Our target is a helix-turn-helix protein from Paenibacillus.

Target sequence: MSNKSNEKITTIGLDIRESRLKLKYSQAQLALKLDVDKTTISAWERDIRFPNEDYLLRLSTVLGLSLRHLLMVSKNKKMAGLTT

Starting antibody Fv, numbered sequentially along each chain: VH: QVQLQESGPGLVKPSQTLSLTCSFSGFSLTDDYARIGWIRQPSGKGLEWLAYINYRGSPIYNPSLKSRLTISKDTSKNQVSLKITSVTAADTAVYFCARSKLRIPRYWGQGTLVTVSS VL: DIQMTQSTSSLSASVGDRVTITCRASQRIKNLVAWYQQKPGKAVKLLIYYASNLHSGVPSRFSGSGSGTDYTLTISSLQQEDFATYFCQQHEDPLLTFGQGTKLEIK

In silico complex, binder last:
């Protein structure tokens, strides 16, 4: 019996990974564009850590993702603590 | 409110080491995303980025100057320091420190003039 | 390296004028351009980032636009306090690079 819960579960990590691969960026290359460590990209893509609002804006710009979409996907997480 | 203030020697002789200090307030260098760095401007010329340091003390240097630069922090004093070795007249400039996020220097000091002259 | 070029070193204008300052990147960039205002002896002020996002506290008469290699800063109605030098900066590449500046002078 095929799994009817086969619907794609969209997370920030999945959006980042899919968009990065579509643009043919390595995690290290994306890390440079975001001014973070490669391990931060890995943690974001695995949904272990979550980008704050400043980084969501930069991800939207670099990856061509909708900022509105990214904010909607993250709505169960506080977009916390941006110190700018 | 975020404030940064540069201090430096004013005058340095050629071949010596230029030492600069950035004192800051209104934030802590423990923010994962913040960096403090140095940008300089020779008289009548454009701005040149020199170095940044993050909360872990990890430096990033302009590759063209890397062999002459050392950036460091003193978290207990809220200070970031830059040393430039073997200075020449080409190092005469106004030196700014700045708090940066995402490679955007968002808050700058007023700058300090350093003249390299015999 | 991404070089930023401001081909105009100075402009003369009057209060009330609409002023446009141009910056060109040496290669296409993803709108990761910032604009700064510099006055002698004063801290440099961030105006615009991501080509068009207005920094907090910056008057709405300042705006930014552009894409690819060509970026502009516009002041829609010049005020006395806007006479200053303006720099662009790319924030895409780890090696931060700035335009040479455009000095805006009172006519």
């Amino acid at each position: 019996m095929s799994n009817k819960s086969n619907e794609k579960i969209t997370t920030i990590g999945l959006d980042i990974r899919e968009s990065r691969l579509k643009l043919k960026y390595s995690q290290a290359q994306l890390a440079l564009k975001l001014d973070v460590d490669k391990t931060t990209i890995s943690a974001w893509e695995r949904d272990i850590r979550f980008p704050n609002e400043d980084y969501l804006l930069r991800l939207s710009t670099v990856l061509g993702l909708s900022l509105r979409h990214l904010l909607m996907v993250s709505k169960n997480k506080k977009m916390a603590g941006l110190t700018t | 409110q975020v404030q940064l203030q540069e201090s430096g020697p004013g005058l340095v002789k050629p071949s010596q080491t230029l030492s600069l200090t950035c004192s800051f307030s209104g934030f802590s260098l423990t923010d994962d995303y913040a960096r403090i760095g140095w940008i300089r401007q020779p008289s009548g010329k454009g701005l040149e980025w020199l170095a940044y340091i993050n909360y872990r003390g990890s430096p990033i240097y302009n590759p063209s100057l890397k062999s002459r630069l050392t950036i460091s922090k003193d978290t207990s004093k809220n200070q970031v320091s830059l040393k430039i070795t073997s200075v020449t007249a080409a190092d005469t400039a106004v030196y700014f420190c700045a708090r940066s996020k995402l490679r955007i220097p968002r808050y700058w000091g007023q700058g300090t003039l350093v003249t390299v002259s015999s | 390296d991404i070089q930023m070029t401001q081909s105009t070193s100075s402009l003369s204008a009057s209060v009330g004028d609409r002023v446009t300052i141009t910056c060109r990147a040496s290669q296409r960039i993803k709108n990761l351009v910032a604009w700064y205002q510099q006055k002698p002896g004063k801290a440099v002020k961030l105006l615009i980032y991501y080509a068009s996002n207005l920094h907090s506290g910056v008057p709405s008469r300042f705006s930014g636009s552009g894409s690819g290699t060509d970026y502009t800063l516009t002041i829609s109605s010049l005020q006395q306090e806007d006479f200053a030098t303006y720099f662009c900066q790319q924030h895409e590449d780890p090696l931060l690079t700035f335009g040479q500046g455009t000095k805006l002078e009172i006519k």

Nothing here is measured at the bench: the structures and every change in binding come from a model.

We begin with light K30Y, in CDR-L1, where the lysine rests against target Val62. This design is predicted to bind more weakly, so the starting antibody remains our incumbent, the best design so far. The model cannot place the variant reliably, which leaves the cause open.

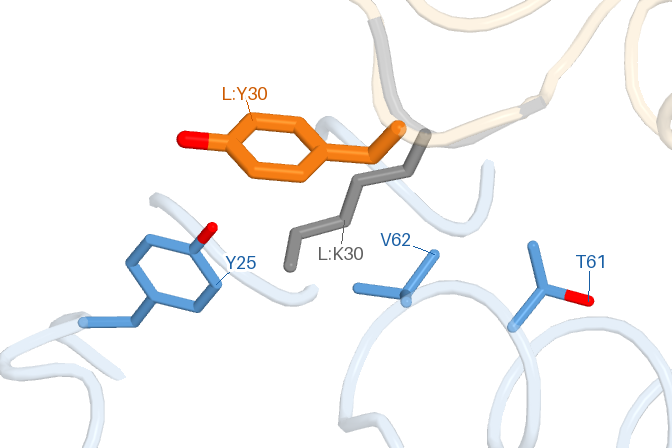
Light K30Y near target Tyr25, Thr61 and Val62, with the old side chain gray, the new one orange and target residues blue. These views use one predicted model apiece and draw its polar contacts as dashes; the text follows the consensus of the predictions, so the two can differ.

Next, light E92L removes a CDR-L3 glutamate that forms a salt bridge with target Lys33. Predicted binding is essentially unchanged, and we keep the glutamate. The leucine's backbone hydrogen-bonds to target Arg58, while light Lys30 leaves target Val62. The salt bridge seems dispensable.

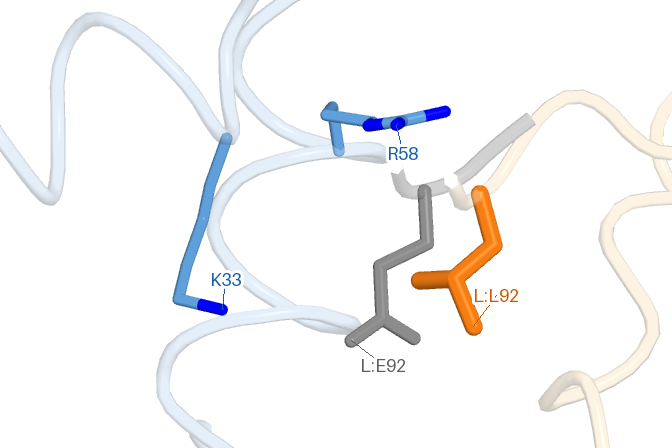
Light E92L with target Lys33 and Arg58.

Now to CDR-H3 and heavy L102Y. The leucine lies against target Asp54, Tyr55 and Arg58, and its backbone hydrogen-bonds to that arginine. The substitution is predicted to be deleterious and is dropped. No trustworthy structure emerges, though tyrosine may be too bulky here.

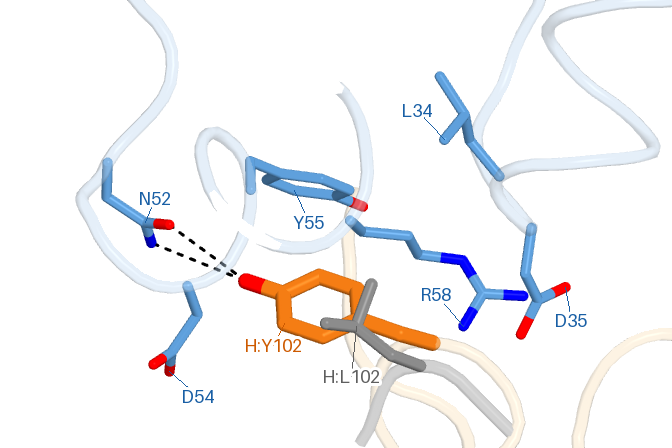
Heavy L102Y among target Asp54, Tyr55 and Arg58.

One position along, heavy R103G removes an arginine that pairs with target Asp35 and hydrogen-bonds to the backbone of target Leu32, while sitting near the like charge of target Arg58. This design comes out behind in the prediction, and the incumbent stays. Its geometry is uncertain, but glycine has no side chain to supply those contacts and may also loosen the loop.

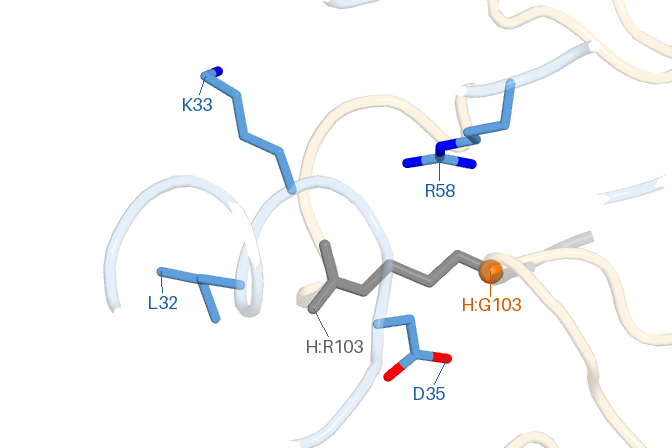
Heavy R103G with target Leu32, Asp35 and Arg58.

In CDR-L2, light N53R replaces an asparagine that only grazes target Leu57. Predicted affinity is higher, giving us a new incumbent. The arginine packs against that leucine, presumably using its longer hydrocarbon stem. Elsewhere, salt bridges form from heavy Asp32 to target Arg49 and from heavy Arg106 to target Asp54, and light Leu32 meets target Arg58. Light Lys30 and light Glu92 lose their contacts with target Val62 and Lys33, so some of the benefit may come from the whole interface resettling.

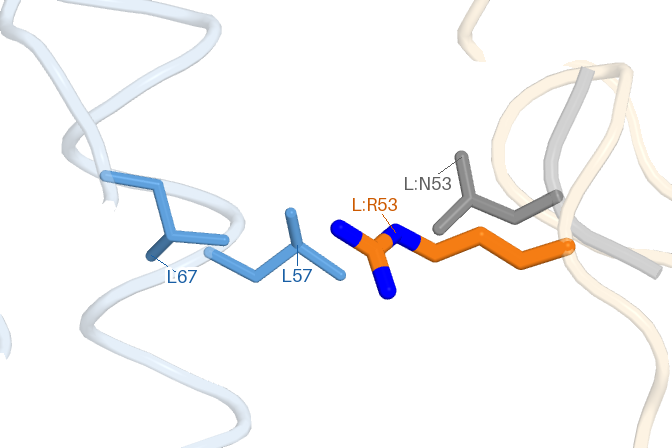
Light N53R beside target Leu57 and Leu67.

With light Arg53 in place, we take heavy Y33F. This CDR-H1 tyrosine touches target Val36, Thr40, Trp44 and Tyr55, and hydrogen-bonds to the tryptophan. The substitution is predicted to be neutral and is not kept. Of those partners, phenylalanine retains only target Tyr55, which suggests that the hydroxyl adds little overall.

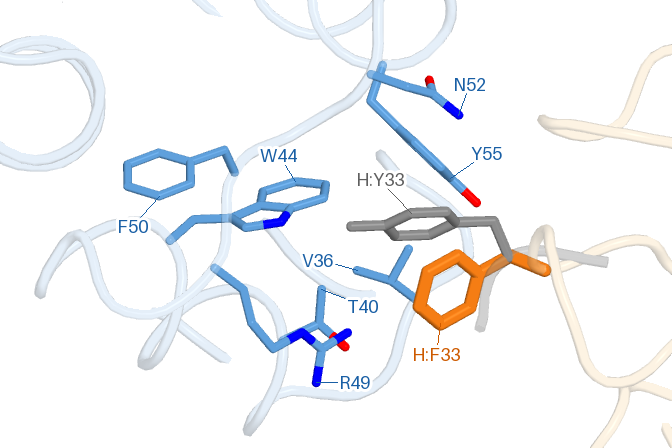
Heavy Y33F with target Val36, Thr40, Trp44 and Tyr55.

Light H91E changes a CDR-L3 histidine that hydrogen-bonds to target Arg58 through both backbone and side chain. The design comes out level in the prediction, so histidine stays. Glutamate makes a salt bridge with that arginine, and light Glu92 regains target Lys33, but the bridges from heavy Asp32 and heavy Arg106 disappear. The gains and losses plausibly cancel.

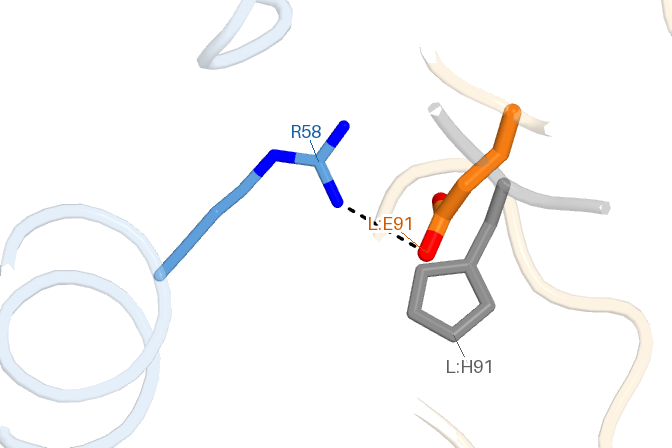
Light H91E beside target Arg58.

Consider heavy L102I. In this incumbent, the leucine touches target Leu34 as well as Asp54, Tyr55 and Arg58. Predicted binding is reduced, and we keep leucine. Isoleucine holds the other three partners but misses target Leu34, and light Leu32 and light Tyr50 each lose an interaction with target Arg58. The two side chains are equal in size, so the position of the branch probably matters.

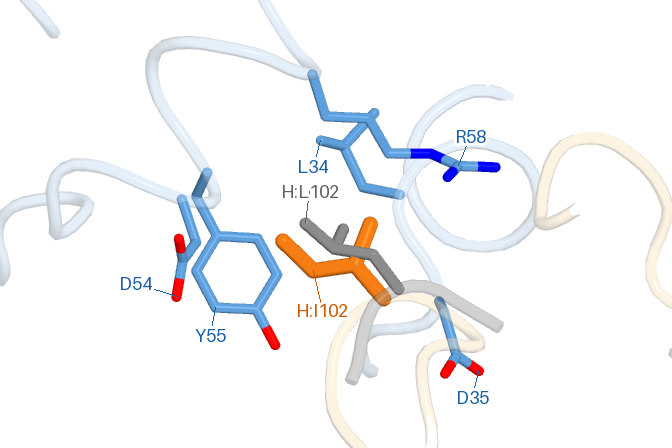
Heavy L102I with target Leu34, Asp54, Tyr55 and Arg58.

Heavy L102Y now comes up on the light Arg53 background, replacing the leucine among those same neighbors. It is predicted to bind far more weakly than the incumbent and is discarded. The model settles on no dependable arrangement, so crowding by the ring remains a guess.

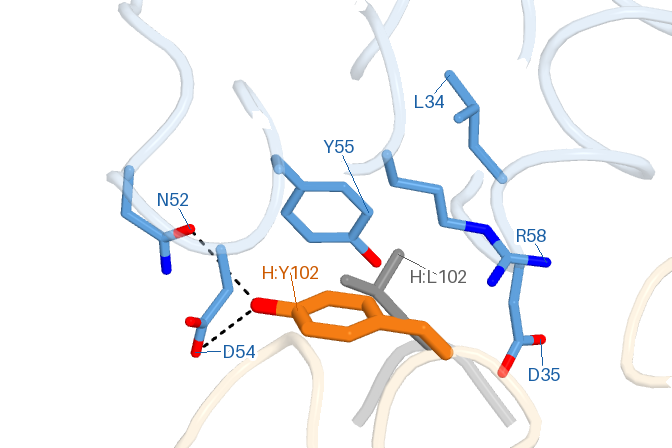
Heavy L102Y with target Leu34, Asp54, Tyr55 and Arg58.

What about heavy L102N, which puts a polar side chain of similar size into that same packing site? Predicted affinity is much lower, and leucine stays. We have no reliable structure to inspect, but an amide would be a poor substitute if the site depends on nonpolar packing.

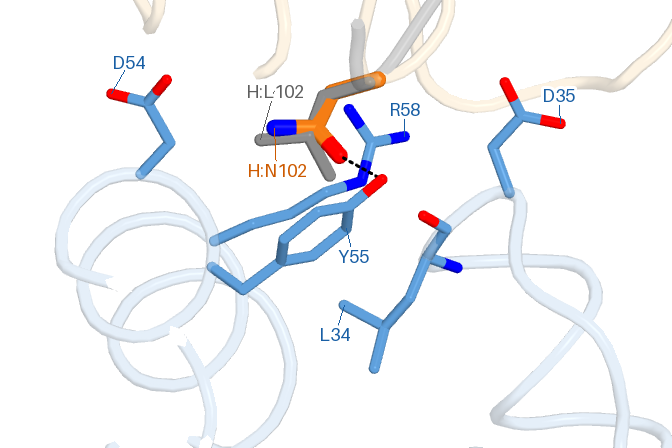
Heavy L102N amid target Leu34, Asp54, Tyr55 and Arg58.

Back in CDR-L2, light Y50K replaces a tyrosine that lies against target Leu57 and Arg58 and hydrogen-bonds to the arginine's backbone and side chain. The substitution is predicted to be deleterious, so we leave it out. Lysine offers only a hydrogen bond to target Thr61. Losing the ring's packing surface is a likely cost, and a positive charge near target Arg58 may add to it.

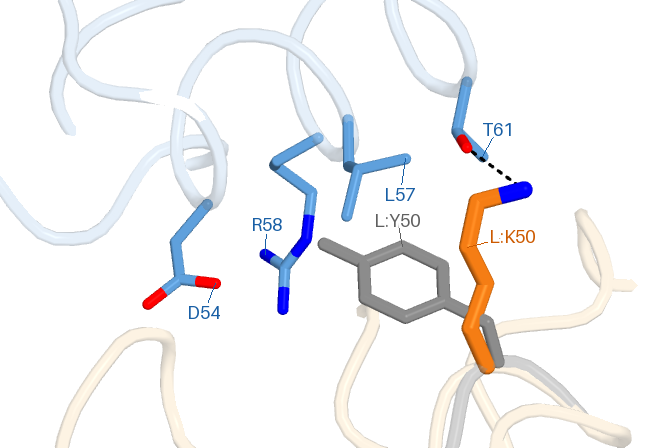
Light Y50K with target Leu57, Arg58 and Thr61.

Heavy R103Y revisits the arginine that engages target Asp35 and the backbone of target Leu32, close to target Arg58. This design is predicted to bind more tightly and becomes the incumbent. Tyrosine gives up the salt bridge, yet it still touches target Asp35, keeps the hydrogen bond and adds packing against target Leu32. Set beside the glycine result, this suggests that the position needs a side chain with reach, and that shedding the positive charge may ease repulsion.

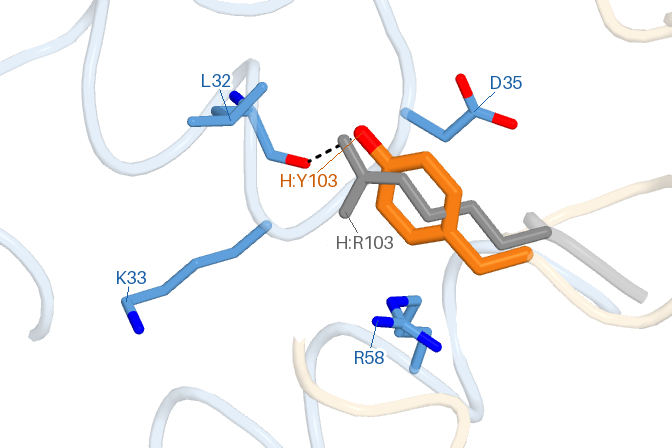
Heavy R103Y with target Leu32, Asp35 and Arg58.

On that background come two substitutions together, heavy P59A/light L32F. The CDR-H2 proline has no lasting contact with the target, and the CDR-L1 leucine touches target Thr61. Predicted binding is improved, and both are carried forward. The alanine also stays clear of the target, while the phenylalanine spans target Arg58 and Thr61. Heavy Asp32 gains contacts with target Val36 and Asp37, although heavy Leu102 and light Tyr50 each lose an interaction with target Arg58. The broader ring is a tempting explanation, but neither substitution is tested alone, so we cannot assign the credit.

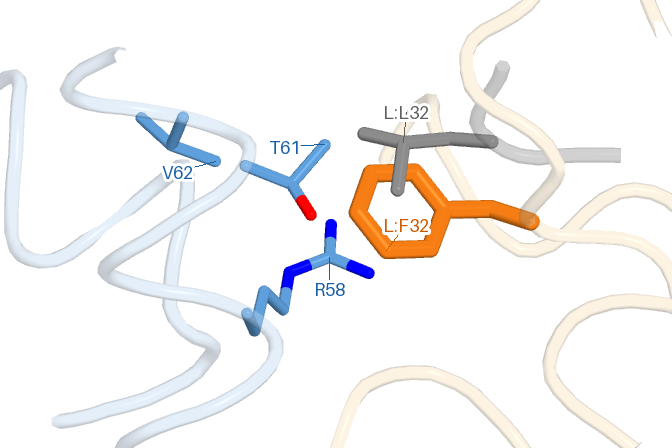
Light L32F near target Arg58, Thr61 and Val62.

Heavy D32E lengthens the CDR-H1 aspartate, which now touches target Val36 and Asp37 and hydrogen-bonds to target Thr40 and the backbone of target Asp37. Predicted affinity is about the same, and the incumbent stands. Glutamate exchanges those contacts for a salt bridge with target Arg49, while heavy Tyr55 picks up a hydrogen bond to target Asp37. It looks like an even trade.

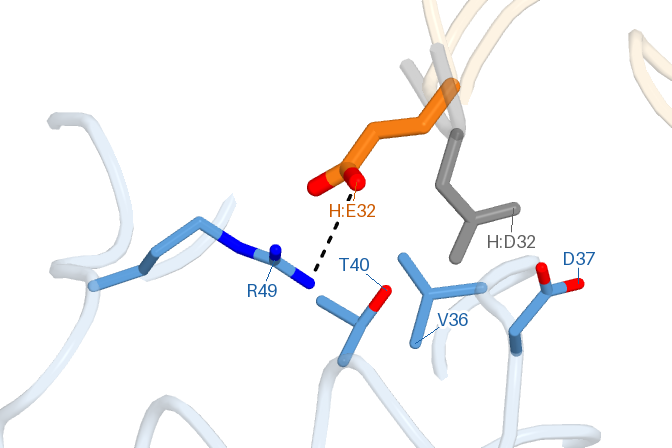
Heavy D32E with target Val36, Asp37, Thr40 and Arg49.

With light K30Q, we remove the charge from a lysine that now leans on target Thr61. The substitution is predicted to be neutral and is not adopted. Glutamine makes the same contact, so the charge appears unimportant.

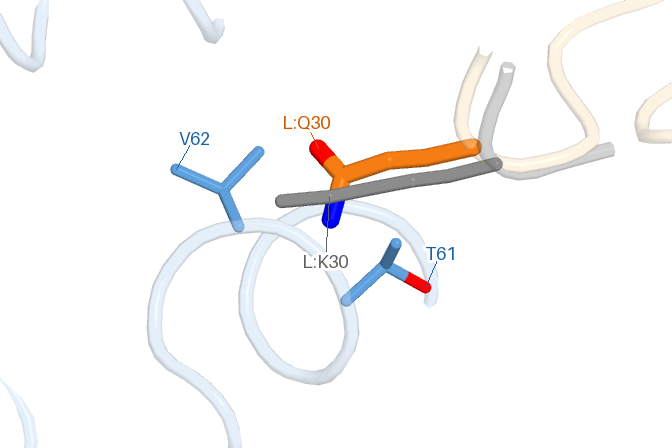
Light K30Q near target Thr61 and Val62.

Heavy N54S shortens a CDR-H2 asparagine that has no consistent partner on the target. The prediction shows binding about unchanged, and we retain asparagine. Serine just brushes target Asp37. Heavy Arg35 gains a salt bridge with that aspartate as heavy Asp32 shifts away to target Arg49, apparently a reshuffling without net gain.

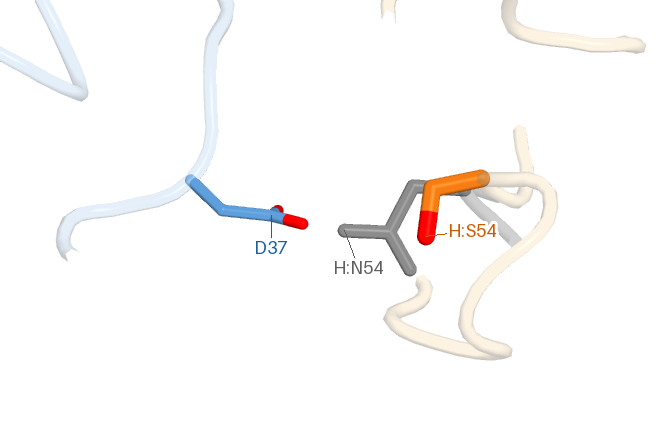
Heavy N54S beside target Asp37.

Heavy L102F replaces the leucine that sits among target Leu34, Asp54, Tyr55 and Arg58, its backbone now bonded to target Asp35. The design comes out far behind in the prediction and is set aside. Phenylalanine loses target Leu34 and the backbone bond, and heavy Asp32 loses target Val36 and Asp37. Being hydrophobic is evidently not enough. Together with the other variants here, this points to a site that selects for leucine's shape as well.

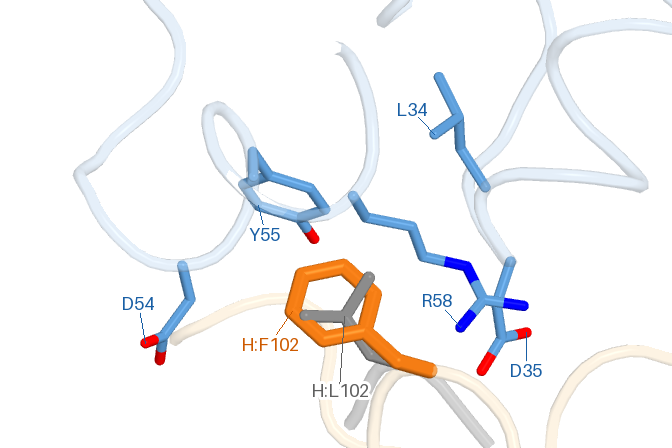
Heavy L102F with target Leu34, Asp35, Asp54, Tyr55 and Arg58.

Light Y49K changes a framework tyrosine in glancing contact with target Asp54. Predicted binding is greatly reduced, so the tyrosine stays. Lysine does form a salt bridge with that aspartate, but heavy Asp32 loses its hold on target Val36 and Asp37. The contacts do not fully explain so large a drop. Perhaps another positive charge is unwelcome where heavy Lys101 and heavy Arg106 already engage target Asp54, or the ring supports the neighboring loops.

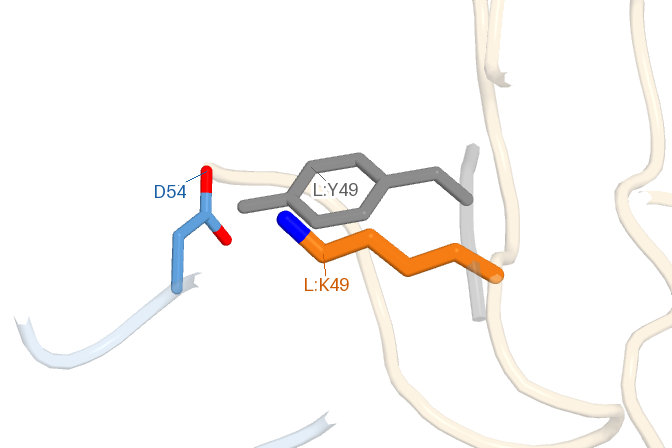
Light Y49K beside target Asp54.

The best design overall therefore carries heavy P59A/R103Y and light L32F/N53R. It comes out far ahead of the starting antibody in the prediction, with moderate confidence in the modelled interface.

Final sequence: VH: QVQLQESGPGLVKPSQTLSLTCSFSGFSLTDDYARIGWIRQPSGKGLEWLAYINYRGSAIYNPSLKSRLTISKDTSKNQVSLKITSVTAADTAVYFCARSKLYIPRYWGQGTLVTVSS VL: DIQMTQSTSSLSASVGDRVTITCRASQRIKNFVAWYQQKPGKAVKLLIYYASRLHSGVPSRFSGSGSGTDYTLTISSLQQEDFATYFCQQHEDPLLTFGQGTKLEIK

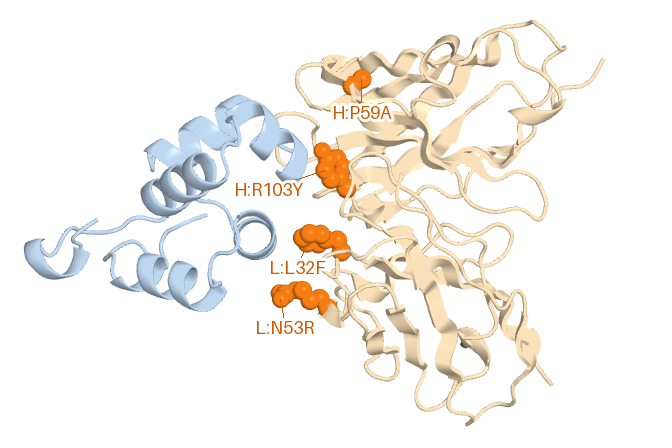
The whole final complex, with the target pale blue, the binder pale orange and the side chains that differ from the start as orange spheres.

So what does this target want from a binder? Most clearly, the predictions favor leucine at heavy 102, fitted among target Leu34, Asp54, Tyr55 and Arg58. Beside it, they favor an uncharged tyrosine at heavy 103, reaching target Leu32 and Asp35. On the light chain, they favor Tyr50 and a long Arg53 against target Leu57, with framework Tyr49 left in place. Light Phe32 covers target Arg58 and Thr61, though its support comes only in combination with heavy Ala59.

Around this packing, heavy Arg35 and heavy Arg56 pair with target Asp35 and Asp37, and heavy Lys101 and heavy Arg106 with target Asp54, although no substitution tests those four. Heavy 32, 33 and 54 and light 91 and 92 each tolerate the alternative tried, and light 30 accepts glutamine.

The predictions argue against a ring, an earlier branch or an amide at heavy 102, glycine at heavy 103, tyrosine at light 30, and lysine at light 49 or 50. On this surface, they tend to reward a side chain that fits more than one that simply adds a salt bridge.